# Mutations in a nanobody against a DUF5615 domain-containing protein

The target was a DUF5615 domain-containing protein from Flavobacteriaceae.

Target sequence: MKLLLDENLPKKLKYRFPSTFNLITVPELEWGGVKNGDLLKKMNDENLKVLISIDKSFNHQQNLITHSVCLIVLKAKDNRYETLLKFMPKLLSVLNNALDPGVILIEQ

Starting nanobody, numbered sequentially rather than by an antibody scheme: DVQLQESGGGLVQAGGSLRLSCAASGSISDFFEMGWWRQAPGKEREFVARIFILGITELADSVKGRFTISIDSAENTLALQMNRLKPEDTAVYYCFAVDENAYWGQGTQVTVSS

The predicted pose of the binder on its target:
Amino acid sequence: MKLLLDENLPKKLKYRFPSTFNLITVPELEWGGVKNGDLLKKMNDENLKVLISIDKSFNHQQNLITHSVCLIVLKAKDNRYETLLKFMPKLLSVLNNALDPGVILIEQ
Amino acid sequence: DVQLQESGGGLVQAGGSLRLSCAASGSISDFFEMGWWRQAPGKEREFVARIFILGITELADSVKGRFTISIDSAENTLALQMNRLKPEDTAVYYCFAVDENAYWGQGTQVTVSS
């Protein structure tokens, strides 16, 4: 399963996922600075279905459905690695299920 | 604080087997990821195997088919079964575990003689 890690998240977080999840970062795709609407379009064009972020600005339900994107938002206080590690148990549990387009909010 | 203690290392002939154990001072179920890395003299530490809370396991290509990683919930330990050992498996083996922090053991020496 391909997962896109938003550019504001620490890229070393990808090493905490099983390799069955193919984590890709925004910088690795050279999509740095791409605005939200354009990001969803690029994801759809590249058949990327899942975006992991702390940024609720993507939380426009109809745009996600239109581009067939599941947005997983970690309700974290900041984007520090140590903060985001606390979300890993719930995040891995969510990823073990079928994911529909739209928003999934994960609280600590 | 969490402490990890490896055991089961030693000297073994090529083709032999060893079983490493890693005991945790806290509950092993508190970690979402546990595993083993190893370091041979003069080399960088390299990944060997890991296991996630969902039961997903991963092994380095160099040990697939020979090593097995498991959790013993009753003993509160992580285990590494190493079969068909080769001299190139000689290293210090480190247990690691991850929750909101990363923890490492002190290491156990494995020496495989030809």
């Amino acid at each position: 399963m391909k997962l896109l890690l938003d550019e504001n998240l620490p890229k070393k977080l990808k090493y905490r996922f099983p390799s069955t999840f193919n984590l890709i970062t925004v910088p690795e795709l050279e999509w740095g600075g791409v605005k939200n609407g354009d990001l969803l379009k690029k994801m759809n064009d590249e058949n990327l279905k899942v975006l992991i972020s702390i940024d609720k600005s993507f939380n426009h339900q109809q745009n996600l459905i239109t581009h067939s994107v599941c947005l997983i938002v970690l309700k974290a206080k900041d984007n520090r690695y140590e903060t985001l590690l606390k979300f890993m148990p719930k995040l891995l549990s969510v990823l073990n299920n079928a994911l529909d387009p739209g928003v999934i909010l994960i609280e600590q | 604080d969490v402490q990890l203690q490896e055991s089961g290392g030693g000297l073994v002939q090529a083709g032999g087997s060893l079983r490493l154990s890693c005991a945790a001072s806290g509950s092993i179920s508190d970690f979402f990821e546990m595993g083993w890395w190893r370091q041979a003299p003069g080399k960088e530490r390299e990944f060997v195997a890991r296991i996630f809370i969902l039961g997903i396991t991963e092994l380095a290509d160099s040990v697939k088919g020979r090593f097995t990683i498991s959790i013993d919930s009753a003993e509160n330990t992580l285990a590494l079964q190493m079969n068909r050992l080769k001299p190139e498996d000689t290293a210090v083996y480190y247990c690691f575990a991850v929750d909101e922090n990363a923890y490492w053991g002190q290491g156990t020496q494995v020496t495989v003689s030809s």

All structures and binding outcomes described here were computed, not measured.

## Round 1: Ile56→Val

Ile56→Val, in the nanobody's CDR2, came out behind the starting design in the prediction. Both side chains rested against Pro18 in a target loop. Valine is one carbon smaller, but the unchanged contact did not explain the loss, and the starting design remained the parent.

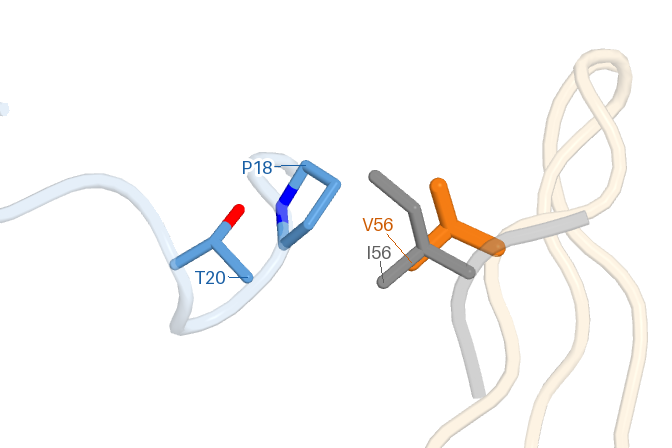
Ile56→Val near target Pro18 and Thr20, with the old side chain in gray, the new one in orange and target residues in blue. These views use one predicted model apiece and draw its polar contacts as dashes; the discussion ignores those that don't recur across predictions.

## Round 2: Glu58→Asp

Predicted affinity rose with Glu58→Asp in CDR2, and this variant became the parent. Like glutamate, aspartate lay against target Pro18 and Ser19 and hydrogen-bonded to both the backbone and side chain of Ser19. The shorter acid may have held the same bonds with less flexibility to give up.

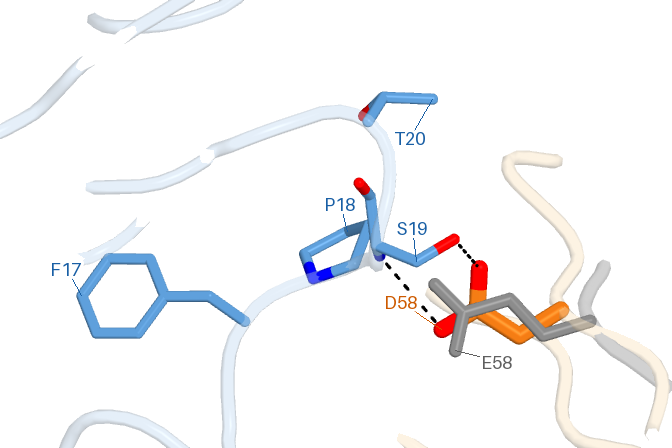
Glu58→Asp beside target Phe17, Pro18, Ser19 and Thr20.

## Round 3: Phe32→Leu

Phe32→Leu, in CDR1, ranked far worse and was discarded. The phenylalanine had lain against target Arg16, Leu85, Met88 and Pro89, a largely nonpolar helical surface, and leucine no longer reached Leu85. In CDR2, Ile53 lost contact with target Leu92, while Leu54 shifted from target Asn96 to Leu92. Hydrophobicity alone seemed insufficient to replace the ring.

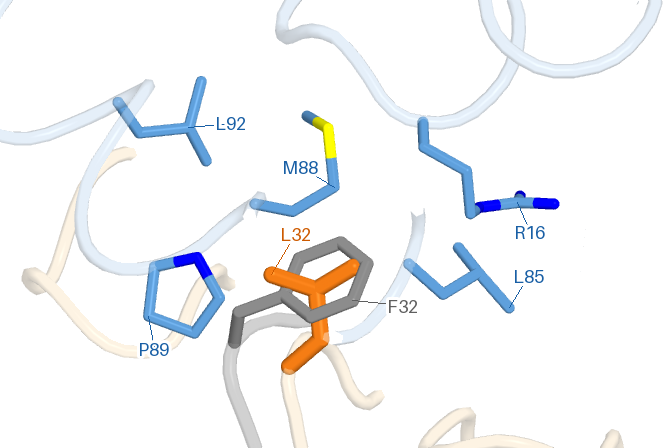
Phe32→Leu among target Arg16, Leu85, Met88, Pro89 and Leu92.

## Round 4: Phe32→Asp

With Phe32→Asp, the design fell far behind the parent in the prediction. No reliable binding arrangement emerged, so the new contacts could not be described. A small, charged side chain would be expected to suit the nonpolar patch poorly, despite the target's nearby Arg16.

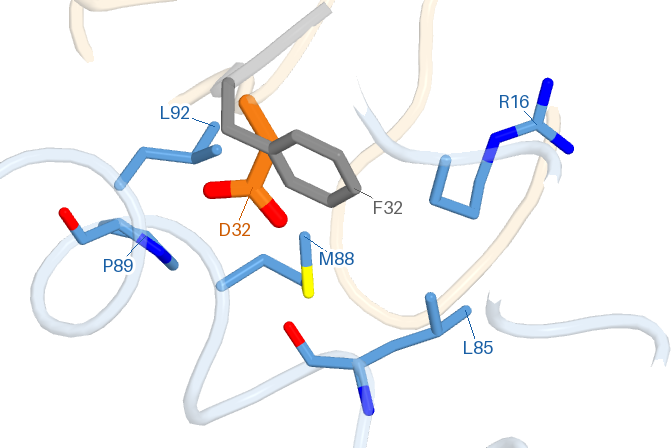
Phe32→Asp laid onto the parent's pose, with target Arg16, Leu85, Met88, Pro89 and Leu92.

## Round 5: Phe32→Trp

Phe32→Trp lowered predicted affinity sharply. Tryptophan still met target Leu85 and Pro89 but lost Arg16 and Met88, and the nanobody's Ile53 parted from target Leu92. The larger double ring probably could not settle where phenylalanine had.

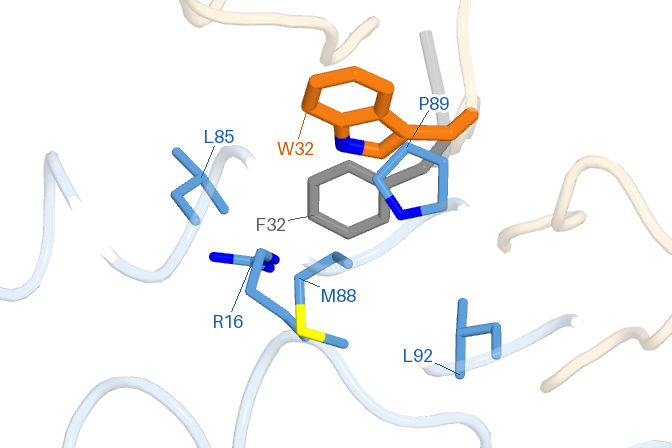
Phe32→Trp among target Arg16, Leu85, Met88, Pro89 and Leu92.

## Round 6: Glu100→Asp

In CDR3, Glu100→Asp ranked far worse than the parent, which was retained. Either acid lay against target Lys86, and the only contact lost was between the nanobody's Ile53 and target Leu92. Glutamate's extra reach may have mattered, although the contacts hardly accounted for so large a drop.

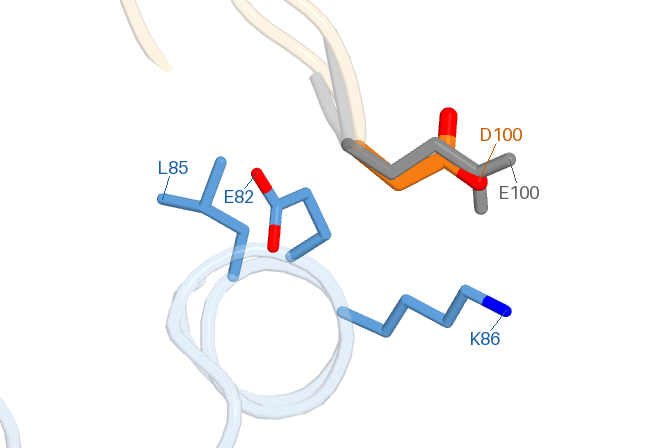
Glu100→Asp near target Glu82, Leu85 and Lys86.

## Round 7: Phe32→Tyr

The prediction placed Phe32→Tyr far behind the parent. The position of the nanobody on the target became too uncertain to assign contacts. Tyrosine adds only a hydroxyl, which suggested that the site had little room, or no polar partner, at the tip of the ring.

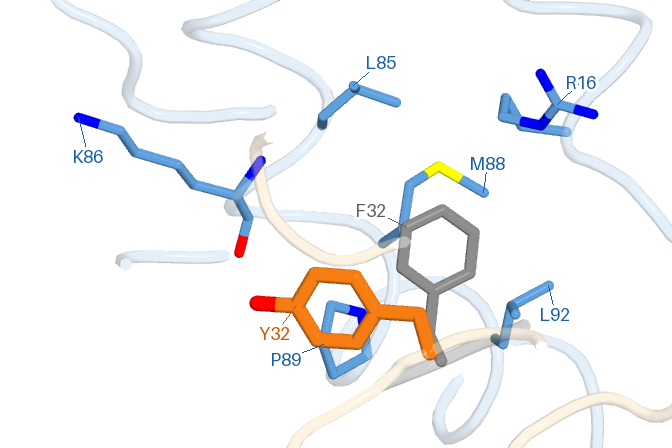
Phe32→Tyr laid onto the parent's pose, with target Arg16, Leu85, Lys86, Met88, Pro89 and Leu92.

## Round 8: Phe32→Thr

Phe32→Thr ranked worse, and phenylalanine stayed. Threonine merely grazed target Met88 and Pro89, losing Arg16 and Leu85, while the nanobody's Ile53 again left target Leu92. It was probably too small to cover the patch, though the contacts did not show why it cost less than leucine.

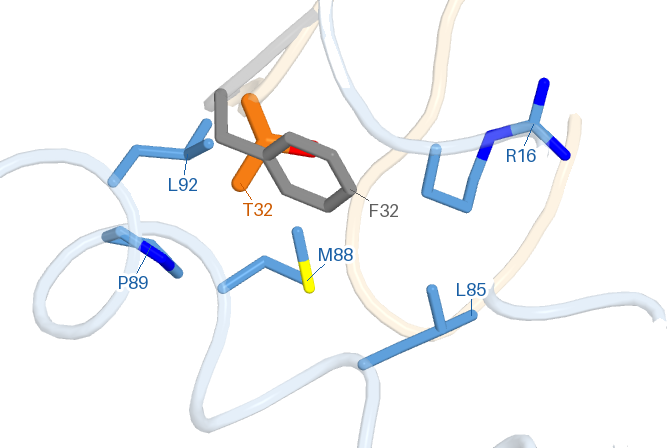
Phe32→Thr among target Arg16, Leu85, Met88, Pro89 and Leu92.

## Round 9: Ala102→Glu

Ala102→Glu, in CDR3, came out ahead in the prediction and joined Asp58 in the parent. Alanine had made no consistent contact, whereas glutamate formed a salt bridge with target Arg16 and a hydrogen bond with Tyr81. The nanobody's Val98 also gained contact with target Leu85. The long acid seemed to supply both the reach and the complementary charge for this site.

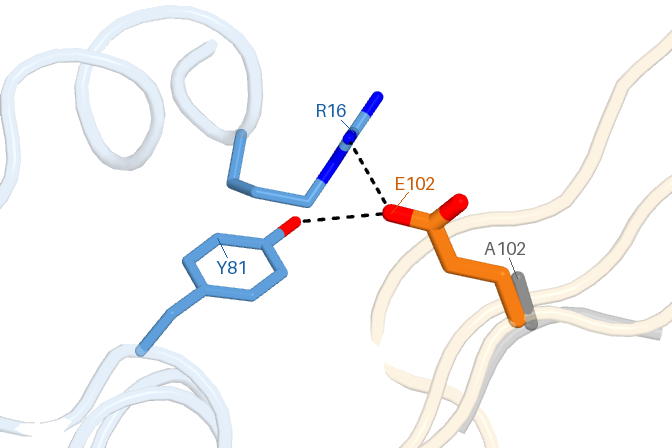
Ala102→Glu with target Arg16 and Tyr81.

## Round 10: Asp99→Ser

Predicted affinity rose with Asp99→Ser, also in CDR3, and the mutation was carried forward. Both residues only brushed target Leu85, so direct contacts did not explain the gain. A small, neutral side chain may have suited the local shape of the CDR3 loop.

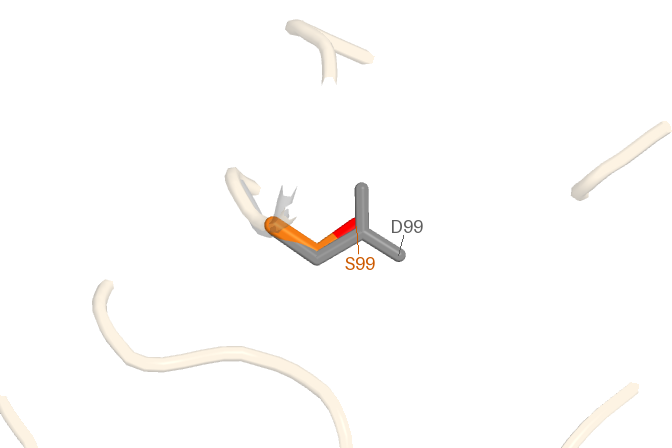
Asp99→Ser, with no target residue close enough to be drawn.

## Round 11: Ile56→Val

Tried again in the updated parent, Ile56→Val ranked about level and was not adopted. Contact with target Pro18 persisted as before. The penalty of round 1 did not recur, so it may have depended on the surrounding sequence or reflected variability in the prediction.

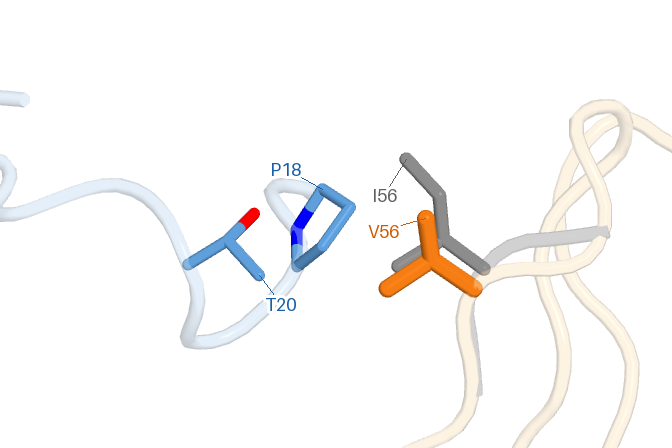
Ile56→Val near target Pro18 and Thr20.

## Round 12: Ser99→Thr

Ser99→Thr came out behind in the prediction, leaving serine in place. The faint contact with target Leu85 was unchanged and offered no explanation. Since serine outranked both aspartate and threonine, small size may have counted here, and neutrality alone was apparently not enough.

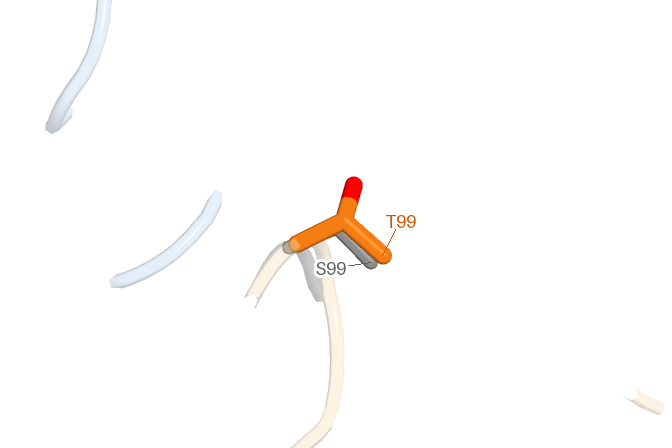
Ser99→Thr, with no target residue close enough to be drawn.

## Round 13: Phe52→Trp

Predicted affinity fell with Phe52→Trp in CDR2, and the parent stood. Tryptophan kept phenylalanine's contacts with target Arg16, Phe17 and Pro18 and added a hydrogen bond to the Arg16 backbone. The contacts therefore did not explain the loss, though the cost of accommodating a bulkier ring may have outweighed the new bond.

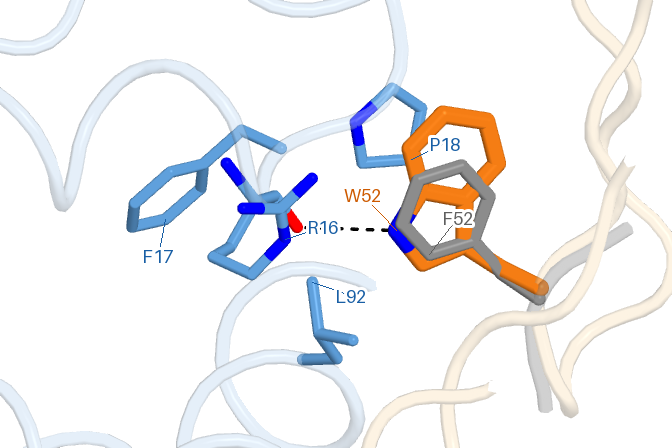
Phe52→Trp with target Arg16, Phe17, Pro18 and Leu92.

## Round 14: Phe32→Gln

Phe32→Gln ranked far below the parent. Glutamine hydrogen-bonded to the backbone of target Leu85 and still touched Pro89, but gave up the ring's packing against Arg16, Leu85 and Met88. One polar bond appeared to be a poor exchange for that broad contact.

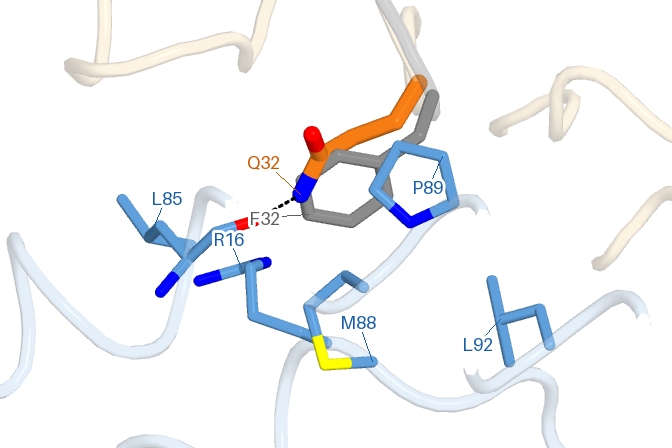
Phe32→Gln among target Arg16, Leu85, Met88, Pro89 and Leu92.

## Round 15: Ile56→Leu

Ile56→Leu left predicted affinity essentially unchanged, and isoleucine was kept. Leucine leaned on target Pro18 just as isoleucine had. In this parent, the contact seemed to tolerate aliphatic side chains of differing shape.

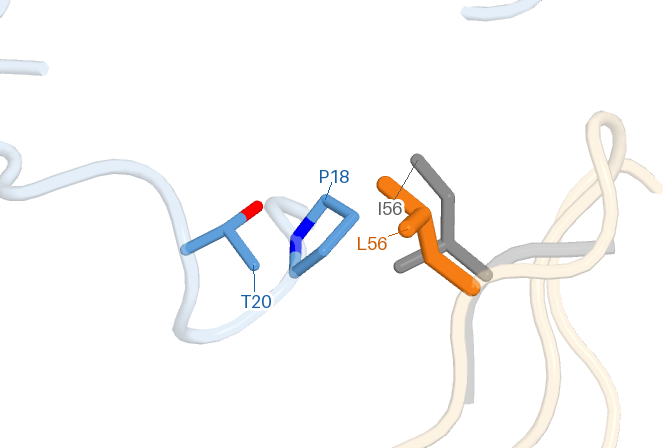
Ile56→Leu near target Pro18 and Thr20.

## Round 16: Arg50→Glu

The CDR2 charge reversal Arg50→Glu brought a large fall in predicted affinity and was rejected. Arginine had hydrogen-bonded to the backbone of target Tyr15 and Phe17, despite lying near the like-charged Arg16. Glutamate made no stable contact, and the nanobody's Asp58 lost its packing against target Pro18. Arginine can donate hydrogen bonds to backbone carbonyls where a carboxylate cannot, and this probably mattered more than the repulsion.

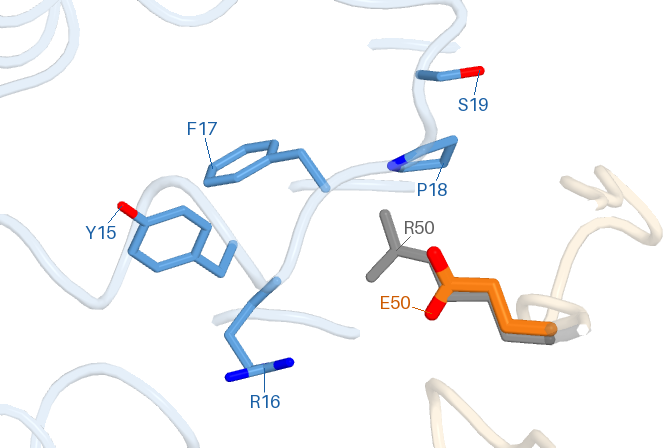
Arg50→Glu beside target Tyr15, Arg16, Phe17, Pro18 and Ser19.

## Round 17: Glu102→Gln

Glu102→Gln ranked worse, so glutamate was retained. The salt bridge with target Arg16 gave way to a hydrogen bond, and the bond to Tyr81 disappeared. Because glutamine is nearly the same size, the comparison suggested that negative charge contributed to the gain in round 9.

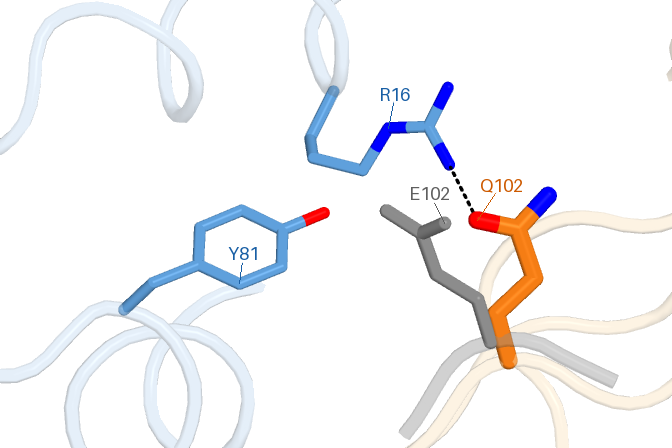
Glu102→Gln with target Arg16 and Tyr81.

## The resulting design and the target's preferences

The best design overall combined Glu58→Asp, Ala102→Glu and Asp99→Ser. It ranked far better than the starting nanobody, and its interface was predicted with confidence.

Final sequence: DVQLQESGGGLVQAGGSLRLSCAASGSISDFFEMGWWRQAPGKEREFVARIFILGITDLADSVKGRFTISIDSAENTLALQMNRLKPEDTAVYYCFAVSENEYWGQGTQVTVSS

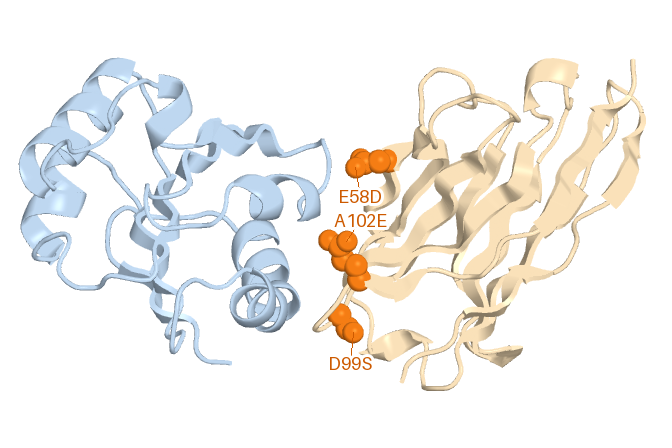
The whole final complex, with the target in pale blue, the nanobody in pale orange and the side chains that differ from the start as orange spheres.

The predictions favored a closely fitting phenylalanine at nanobody position 32, against target Arg16, Leu85, Met88 and Pro89; every replacement tried ranked worse. Target Arg16 was central, also meeting the nanobody's Phe52 and Val98 and forming salt bridges with Glu33 and Glu102. The nanobody's Ile53 and Leu54 extended the interface across target Pro89, Leu92 and Asn96, although they, like Glu33 and Val98, were never mutated.

Along the target's Tyr15–Ser19 stretch, the predictions favored a hydrogen-bond donor, arginine, at nanobody position 50, phenylalanine at 52 and the shorter acid at 58. Position 56 tolerated isoleucine, leucine or, less consistently, valine. In CDR3, they favored a small serine at 99 and the longer acid at both 100, beside target Lys86, and 102, facing Arg16 and Tyr81.

By the same predictions, the changes to avoid were enlarging either phenylalanine, making position 32 smaller or polar, reversing the charge at 50, shortening Glu100 and neutralizing Glu102. An added hydrogen bond did not by itself make a design better, whereas a charged group that reached a complementary partner and preserved the existing packing came out ahead in the prediction.